# Fitting a minibinder to a MarR-type protein

How can a small protein cover a largely greasy surface while accommodating the charges around its edge? That was the problem posed by this target, an HTH marR-type domain-containing protein from an unclassified Rhodococcus. Its helices presented nonpolar side chains such as Val76, Val79 and Leu83, with Lys42 and Asp75 among the charged residues of the site. All structures and binding effects here are model predictions, so experiments might show something different.

Target sequence: MTQYTVLLTLSDVPDMSGAQLARSCGVTQQSMAGVLNGLHRKRLIARQQSDTHGRVVLSNITSEGSLVLGRALIDVERVERTLAGSFTPEEHAAFCDFLVRTSAVFTGDALD

Starting binder, 94 residues: SGSGFAYLFEESDLPEILSQLRKAAKKAKKGSPAREPAEELEAIVEELIKNPDDPKVWRSGYDKAVDAGKRLVKAAPKSLKLVVLALLNAMARN

The predicted pose of the binder on its target:
């Protein structure tokens, strides 16, 4: 899952395909497709076909997605403070990696 | 409409959190300060998995999860901090 990590990525880099997002997040395209479908159903991303890539579908964060992401960032910071301190940027990256790995459960594959 | 981190968290993410907590409890030595809070968090997550759509289960578990999570983070390696962070963010809300 990591709808949080996908929104964070799209807030920084617009117009990403499912393949680009899967590579960026270190998951299979199948896992990423499930995450993107959930975000789209919630209206947190918009999808459009690329004018330059033909049949490739690109994702972008919506205004609602940006608002939800902003609230999520506040929540993450508050929980970090509750646990007696801020996490380093390295620890935050590890948190995002953990969230991505938990989304791979949808595939049912053994995670080695 | 939606809000916060909990809105971005799916119930399908709970099985991996439970798996990580079980590994931590199993690897902890008998009498380790990490073992009891890991087992407490396991029980809380098991109830969430059994009752994923019941907001009372999510609410009633939060204070217990915060308490056990603080104890686990003090006693445990960095990887368990991430599990606790994910769980508490999923349960934090309104």
């Amino acid at each position: 899952m990591t709808q949080y990590t996908v929104l964070l990525t799209l807030s920084d880099v617009p117009d990403m395909s499912g393949a680009q997002l899967a590579r960026s997040c270190g998951v299979t395209q199948q896992s990423m497709a499930g995450v993107l479908n959930g975000l789209h159903r919630k209206r947190l991303i918009a999808r459009q076909q690329s004018d330059t890539h033909g049949r490739v579908v690109l994702s972008n964060i919506t205004s609602e997605g940006s608002l939800v992401l902003g609230r999520a960032l506040i929540d993450v910071e508050r929980v970090e403070r509750t646990l007696a301190g801020s996490f380093t940027p390295e620890e935050h990256a590890a948190f995002c990696d953990f969230l991505v790995r938990t989304s791979a459960v949808f595939t049912g594959d053994a995670l080695d | 409409s939606g809000s916060g981190f909990a809105y971005l968290f799916e119930e399908s993410d709970l099985p991996e959190i439970l798996s990580q907590l079980r590994k931590a409890a199993k690897k902890a030595k008998k009498g380790s300060p990490a073992r009891e809070p890991a087992e407490e968090l396991e029980a809380i997550v098991e109830e969430l998995i059994k009752n994923p759509d019941d907001p009372k289960v999510w609410r009633s578990g939060y204070d217990k999860a915060v308490d056990a999570g603080k104890r686990l983070v003090k006693a445990a390696p960095k990887s368990l901090k991430l599990v606790v962070l994910a769980l508490l963010n999923a349960m934090a809300r309104n």

The binder met the target mainly through its N-terminal loop and its fourth helix. Each candidate carried mutations in the best binder so far, called the template, and was compared with it.

## The fourth helix and its surroundings

With tyrosine 7 to glutamate and asparagine 89 to isoleucine, the predicted association with the target deteriorated sharply, and the template stayed. Binder Tyr7 had rested against target Lys42, Leu44 and Val68, while binder Asn89 had hydrogen-bonded to the backbone of target Val76. The mutations removed an aromatic ring and a polar amide, but the candidate could not be placed reliably on the target, leaving the cause uncertain.

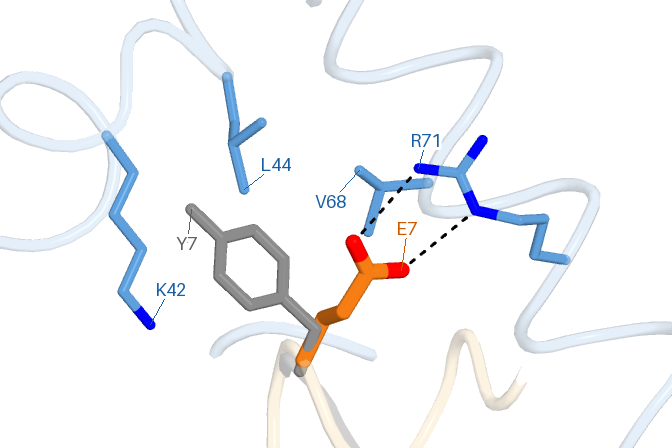
Tyrosine 7 to glutamate near target Lys42, Leu44 and Val68, with the old side chain gray, the new one orange and target residues blue. Dashes in these pictures mark polar contacts in a single prediction; the text goes by what most predictions agree on, which may be fewer bonds.

Leucine 82 to histidine and asparagine 89 to alanine strengthened predicted binding, and both entered the template. Binder His82 kept the leucine's contacts with target Ala94 and Phe95 and added Phe98, a plausible partner for its flat ring. Binder Ala89 gave up the hydrogen bond and only grazed target Val76 and Val79, while binder Leu85 now reached Val76. The smaller residue may have let the helix settle, though either mutation could have supplied the gain.

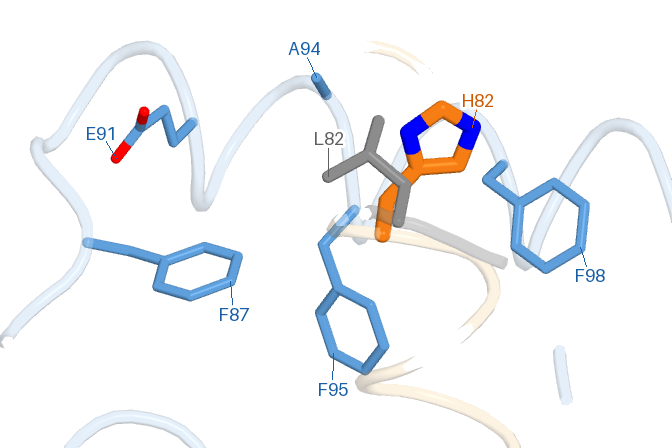
Leucine 82 to histidine beside target Ala94, Phe95 and Phe98.

Predicted affinity after isoleucine 17 to phenylalanine and alanine 86 to phenylalanine improved, and this candidate became the template. Both old residues had contacted target Phe98. The binder shifted, bringing its Phe86 against target Tyr4, while its Phe17 only brushed target Thr2. Binder Phe5 lost contact with target Phe95 and Leu99. The new pairing of aromatic rings was an attractive explanation, but its effect could not be separated from the other changes.

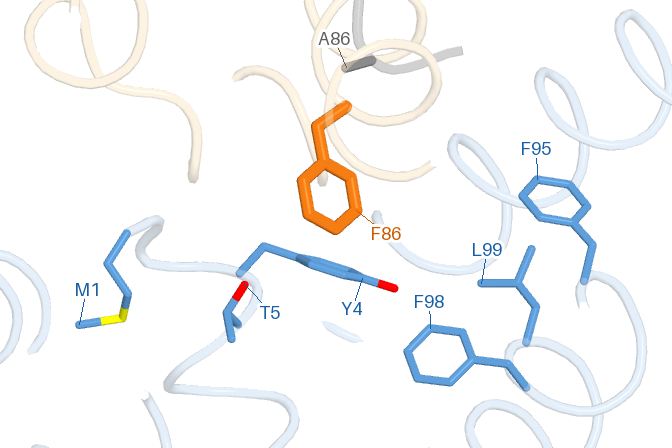
Alanine 86 to phenylalanine among target Tyr4, Phe95, Phe98 and Leu99.

With lysine 74 to histidine and alanine 89 to leucine, the modelled association became much poorer, so neither was kept. Binder residue 74 exchanged contact with target Ser86 for a faint touch on Ala84. Binder Leu89 pressed against target Asp75, Val76, Val79 and Phe95, but the binder moved, separating its Leu85 from target Val76 and its Phe86 from target Tyr4. Added bulk may have gained local contact at its neighbors' expense.

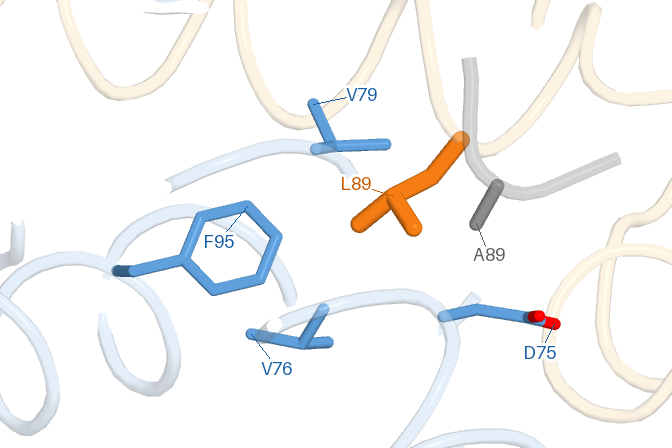
Alanine 89 to leucine beside target Asp75, Val76, Val79 and Phe95.

## The N-terminal loop and the helical face

Glycine 4 to tyrosine and glutamate 10 to tyrosine greatly weakened predicted binding and were discarded. Binder Gly4 had skimmed target Val68, Arg71, Ala72 and Asp75, and binder Glu10 had formed a salt bridge with target Lys42. No dependable arrangement emerged for the candidate. A large ring may have been hard to accommodate in place of glycine, and tyrosine could not supply the glutamate's charge.

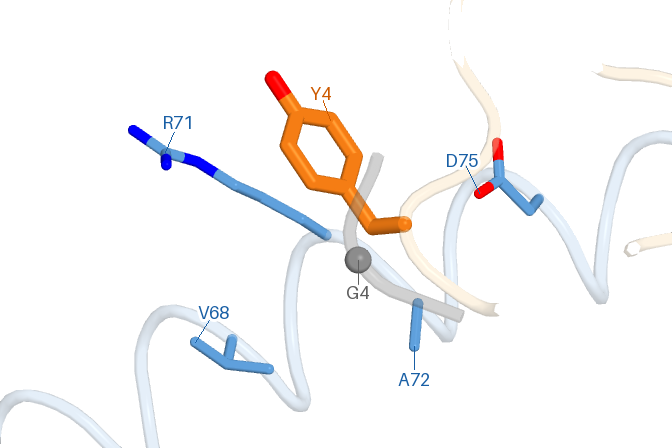
Glycine 4 to tyrosine near target Val68, Arg71, Ala72 and Asp75.

Computed affinity after phenylalanine 86 to leucine and leucine 88 to phenylalanine was greatly reduced, and the template stood. Both positions kept their target partners, Tyr4 for binder Leu86, and Val79 and Leu83 for binder Phe88. However, the binder shifted, and its Lys70, Val84 and Leu85 lost contact with target Thr82, Leu83 and Val76, respectively. Shape evidently mattered even when both replacements were hydrophobic.

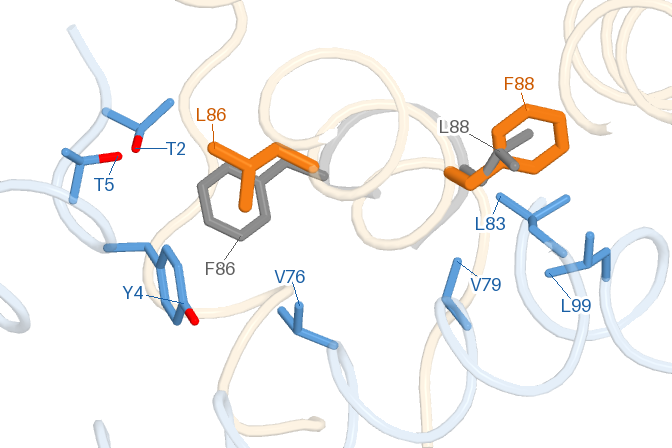
Phenylalanine 86 to leucine and leucine 88 to phenylalanine near target Tyr4, Val79 and Leu83, with the old binder laid onto the new pose.

With valine 66 to isoleucine and phenylalanine 86 to tryptophan, the predicted association deteriorated, and both were dropped. Binder Ile66 made firmer contact with target Thr82, and binder Trp86 reached target Met1 and Phe106 as well as Tyr4. Meanwhile, binder Val84 lost target Leu83. The larger side chains may have disturbed the fit of the helix, although the contacts offered no clear explanation.

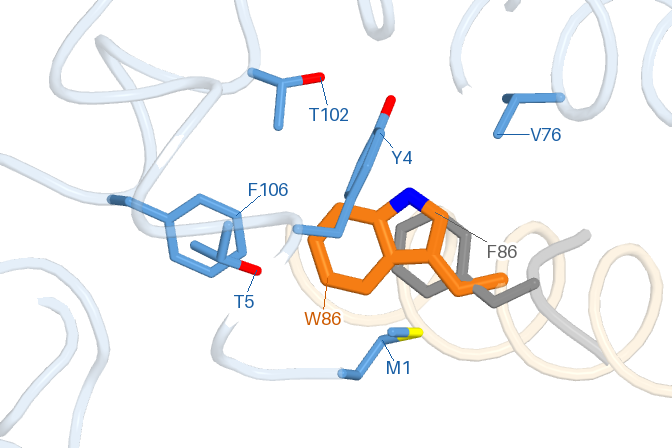
Phenylalanine 86 to tryptophan beside target Met1, Tyr4 and Phe106.

Glycine 2 to tryptophan and phenylalanine 5 to isoleucine weakened predicted binding severely, leaving the template in place. Binder Gly2 had hardly touched target Arg71. Binder Phe5 had nestled among target Tyr4, Ala72, Asp75 and Val76, with a backbone hydrogen bond to Asp75. The candidate had no trustworthy placement. Branched isoleucine may have been a poor substitute for the flat ring, though the tryptophan could also have interfered.

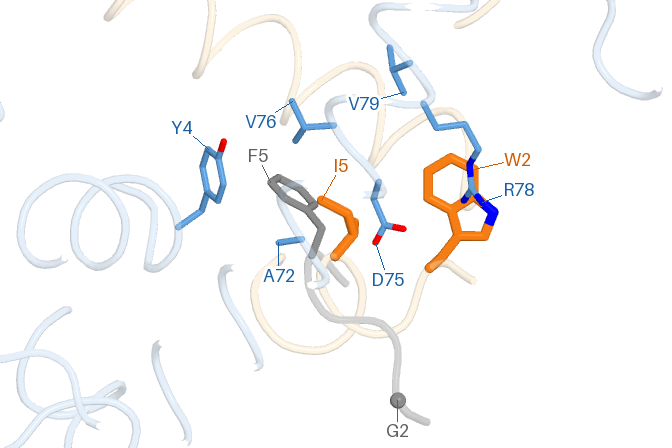
Phenylalanine 5 to isoleucine and glycine 2 to tryptophan, with target Tyr4, Ala72, Asp75 and Val76.

Expected affinity after phenylalanine 5 to asparagine and leucine 88 to glutamine fell steeply, and neither was retained. The binder's position again could not be resolved. Its Phe5 had lain against target Tyr4 and Val76, and its Leu88 against target Val79 and Leu83. Amides are costly to bury without hydrogen-bond partners, so they probably suited these greasy patches poorly.

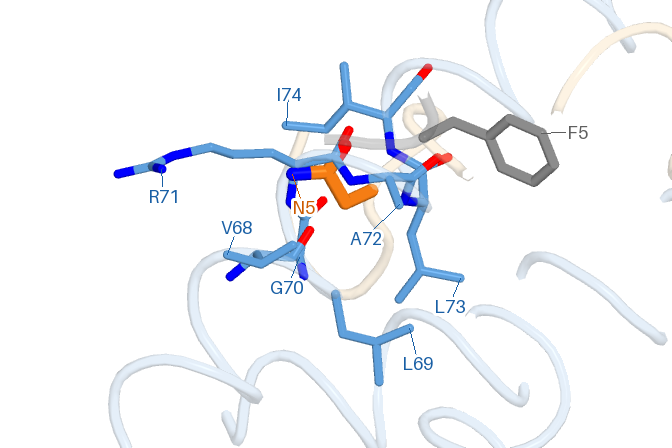
Phenylalanine 5 to asparagine, laid onto the earlier design's pose, with target Val68, Arg71 and Ala72 among the residues drawn.

With phenylalanine 5 to leucine and leucine 88 to isoleucine, the computed association was far weaker, and the template was unchanged. Binder Leu5 kept the backbone hydrogen bond but no longer reached target Val76. Binder Ile88 retained target Val79 and Leu83, yet binder Lys70, Val84 and Leu85 again lost contacts. Together with the earlier candidates, this suggested that both positions needed a particular shape as well as hydrophobicity, though neither was tested alone.

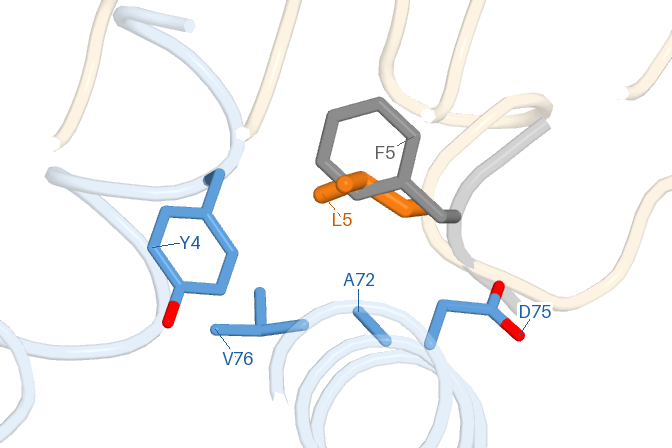
Phenylalanine 5 to leucine among target Tyr4, Ala72, Asp75 and Val76.

## Around target Lys42 and Asp75

Glutamate 10 to valine and leucine 85 to isoleucine left predicted binding about as it was, and were not adopted. Binder Val10 lost the salt bridge and only grazed target Gln3 and Lys42. Binder Ile85 kept target Val76 and Val79 while giving up Glu80 and Leu99. The salt bridge therefore appeared dispensable, unless the two mutations offset each other.

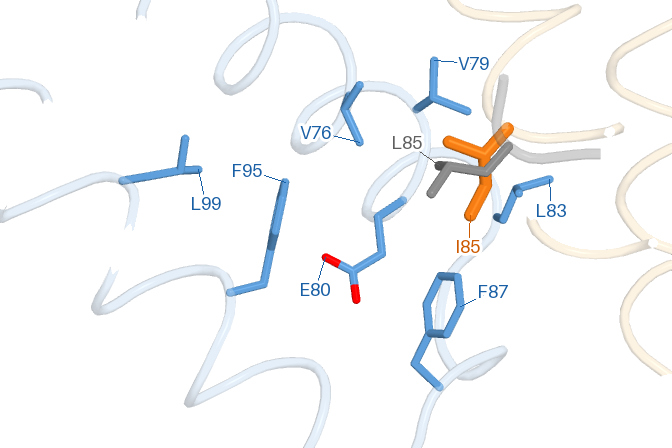
Leucine 85 to isoleucine near target Val76, Val79, Glu80 and Leu99.

Modelled affinity after aspartate 13 to glutamate and alanine 89 to glutamate was much reduced, and the pair was set aside. Binder residue 13 remained in marginal contact with target Met1 and Thr2. Binder Glu89 formed a salt bridge with target Arg78 but also sat against the negatively charged target Asp75. The binder shifted and lost contacts with target Thr82 and Leu83. Repulsion may have compounded the trouble with bulk suspected at position 89.

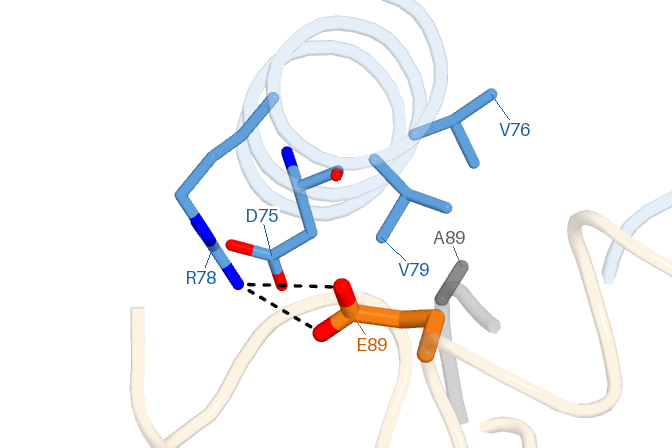
Alanine 89 to glutamate near target Asp75, Val76, Arg78 and Val79.

With glycine 4 to alanine and glutamate 10 to lysine, the predicted association deteriorated greatly, so the template was kept. Binder Ala4 contacted target Arg71 and Ala72 and made a backbone hydrogen bond to Asp75, while binder Lys10 brought a positive charge close to target Lys42. The binder moved, parting its Tyr7 from target Val68 and its Leu8 from target Gln3. Charge repulsion, the loss of glycine's flexibility, or both could have been responsible.

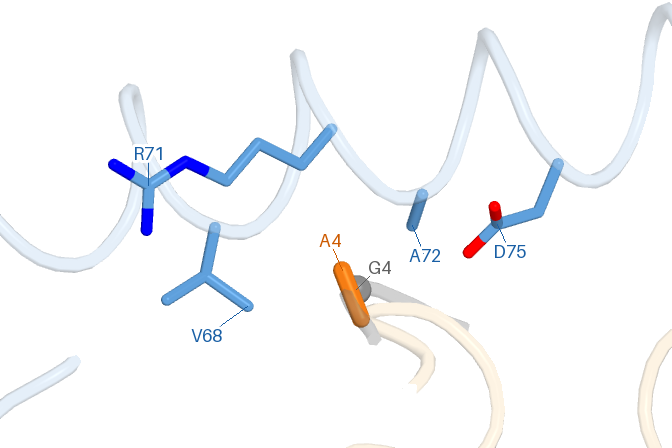
Glycine 4 to alanine beside target Val68, Arg71, Ala72 and Asp75.

## The rim and the end of the fourth helix

Serine 3 to methionine and arginine 93 to proline strengthened predicted binding, and both were carried into the template. Neither old residue had made steady contact with the target. Binder Met3 only brushed target Val68 and Arg71, and binder Pro93 remained out of contact. Elsewhere, binder Phe17 settled against target Thr2, and binder His82 regained target Phe98. The benefit may have been indirect, since these contacts did little to explain it.

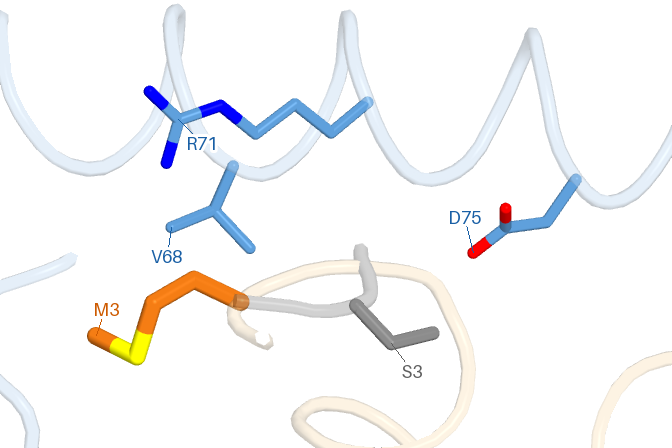
Serine 3 to methionine near target Val68, Arg71 and Asp75.

Predicted affinity after glutamine 20 to lysine and alanine 92 to lysine was essentially unchanged, and the template remained. Binder residue 20 had no steady target contact before or after. Binder Lys92 gained a salt bridge with target Asp75 but also approached the positive target Arg78, and binder Phe17 lost target Thr2. Attraction and repulsion may have roughly cancelled.

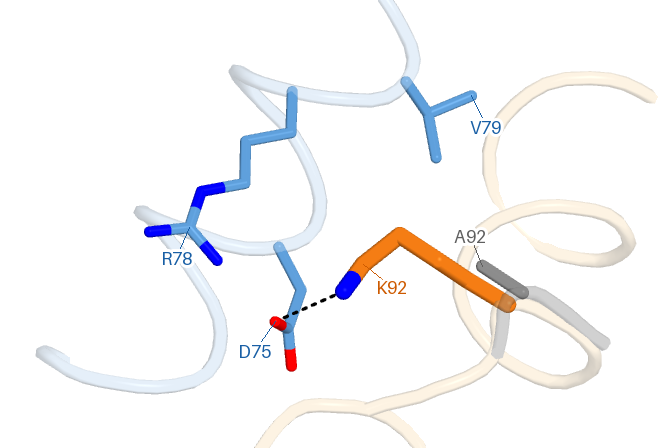
Alanine 92 to lysine near target Asp75, Arg78 and Val79.

With glutamate 16 to asparagine and alanine 89 to isoleucine, the modelled association worsened sharply, and neither was kept. Binder Glu16 had only skimmed target Met1, and binder Ala89 had lightly touched target Val76 and Val79. As with the earlier Ile89 candidate, no reliable complex emerged. That repetition pointed toward crowding at position 89, without proving it.

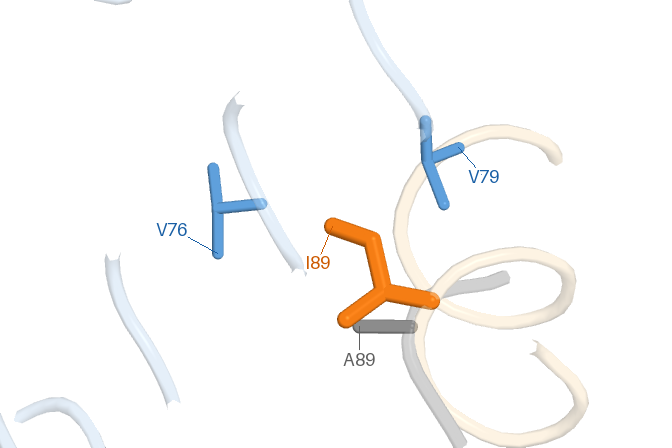
Alanine 89 to isoleucine beside target Val76 and Val79.

## The whole interface

The best design was the candidate that introduced Met3 and Pro93, having inherited Phe17, His82, Phe86 and Ala89. It was predicted to bind far better than the starting binder, with a confidently modelled interface.

Final sequence: SGMGFAYLFEESDLPEFLSQLRKAAKKAKKGSPAREPAEELEAIVEELIKNPDDPKVWRSGYDKAVDAGKRLVKAAPKSLKHVVLFLLAAMAPN

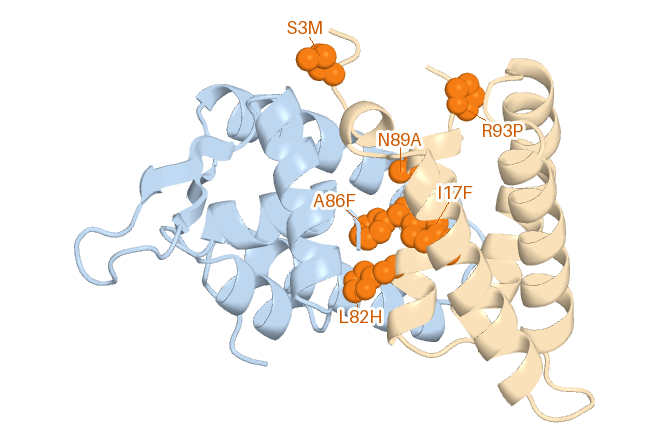
The final complex, with the target pale blue, the binder pale orange and side chains that differ from the start as orange spheres.

Because mutations came in pairs, preferences at single positions remained inferences. In the binder's N-terminal loop, the predictions favored flexible glycine at position 4, phenylalanine at 5 against target Tyr4 and Val76, and the existing Tyr7 and Leu8 over target Val68. Position 10 appeared to accept glutamate or valine beside target Lys42, whereas candidates with lysine or tyrosine there fared poorly.

On the binder's fourth helix, they favored histidine at 82 by target Phe98, leucine or isoleucine at 85 against target Val76 and Val79, phenylalanine at 86 against target Tyr4, leucine at 88 over target Val79 and Leu83, and a small alanine at 89. They argued against bulk or negative charge at 89, polar or reshaped side chains at 5 and 88, and extra contacts that displaced the helix from the target's nonpolar face.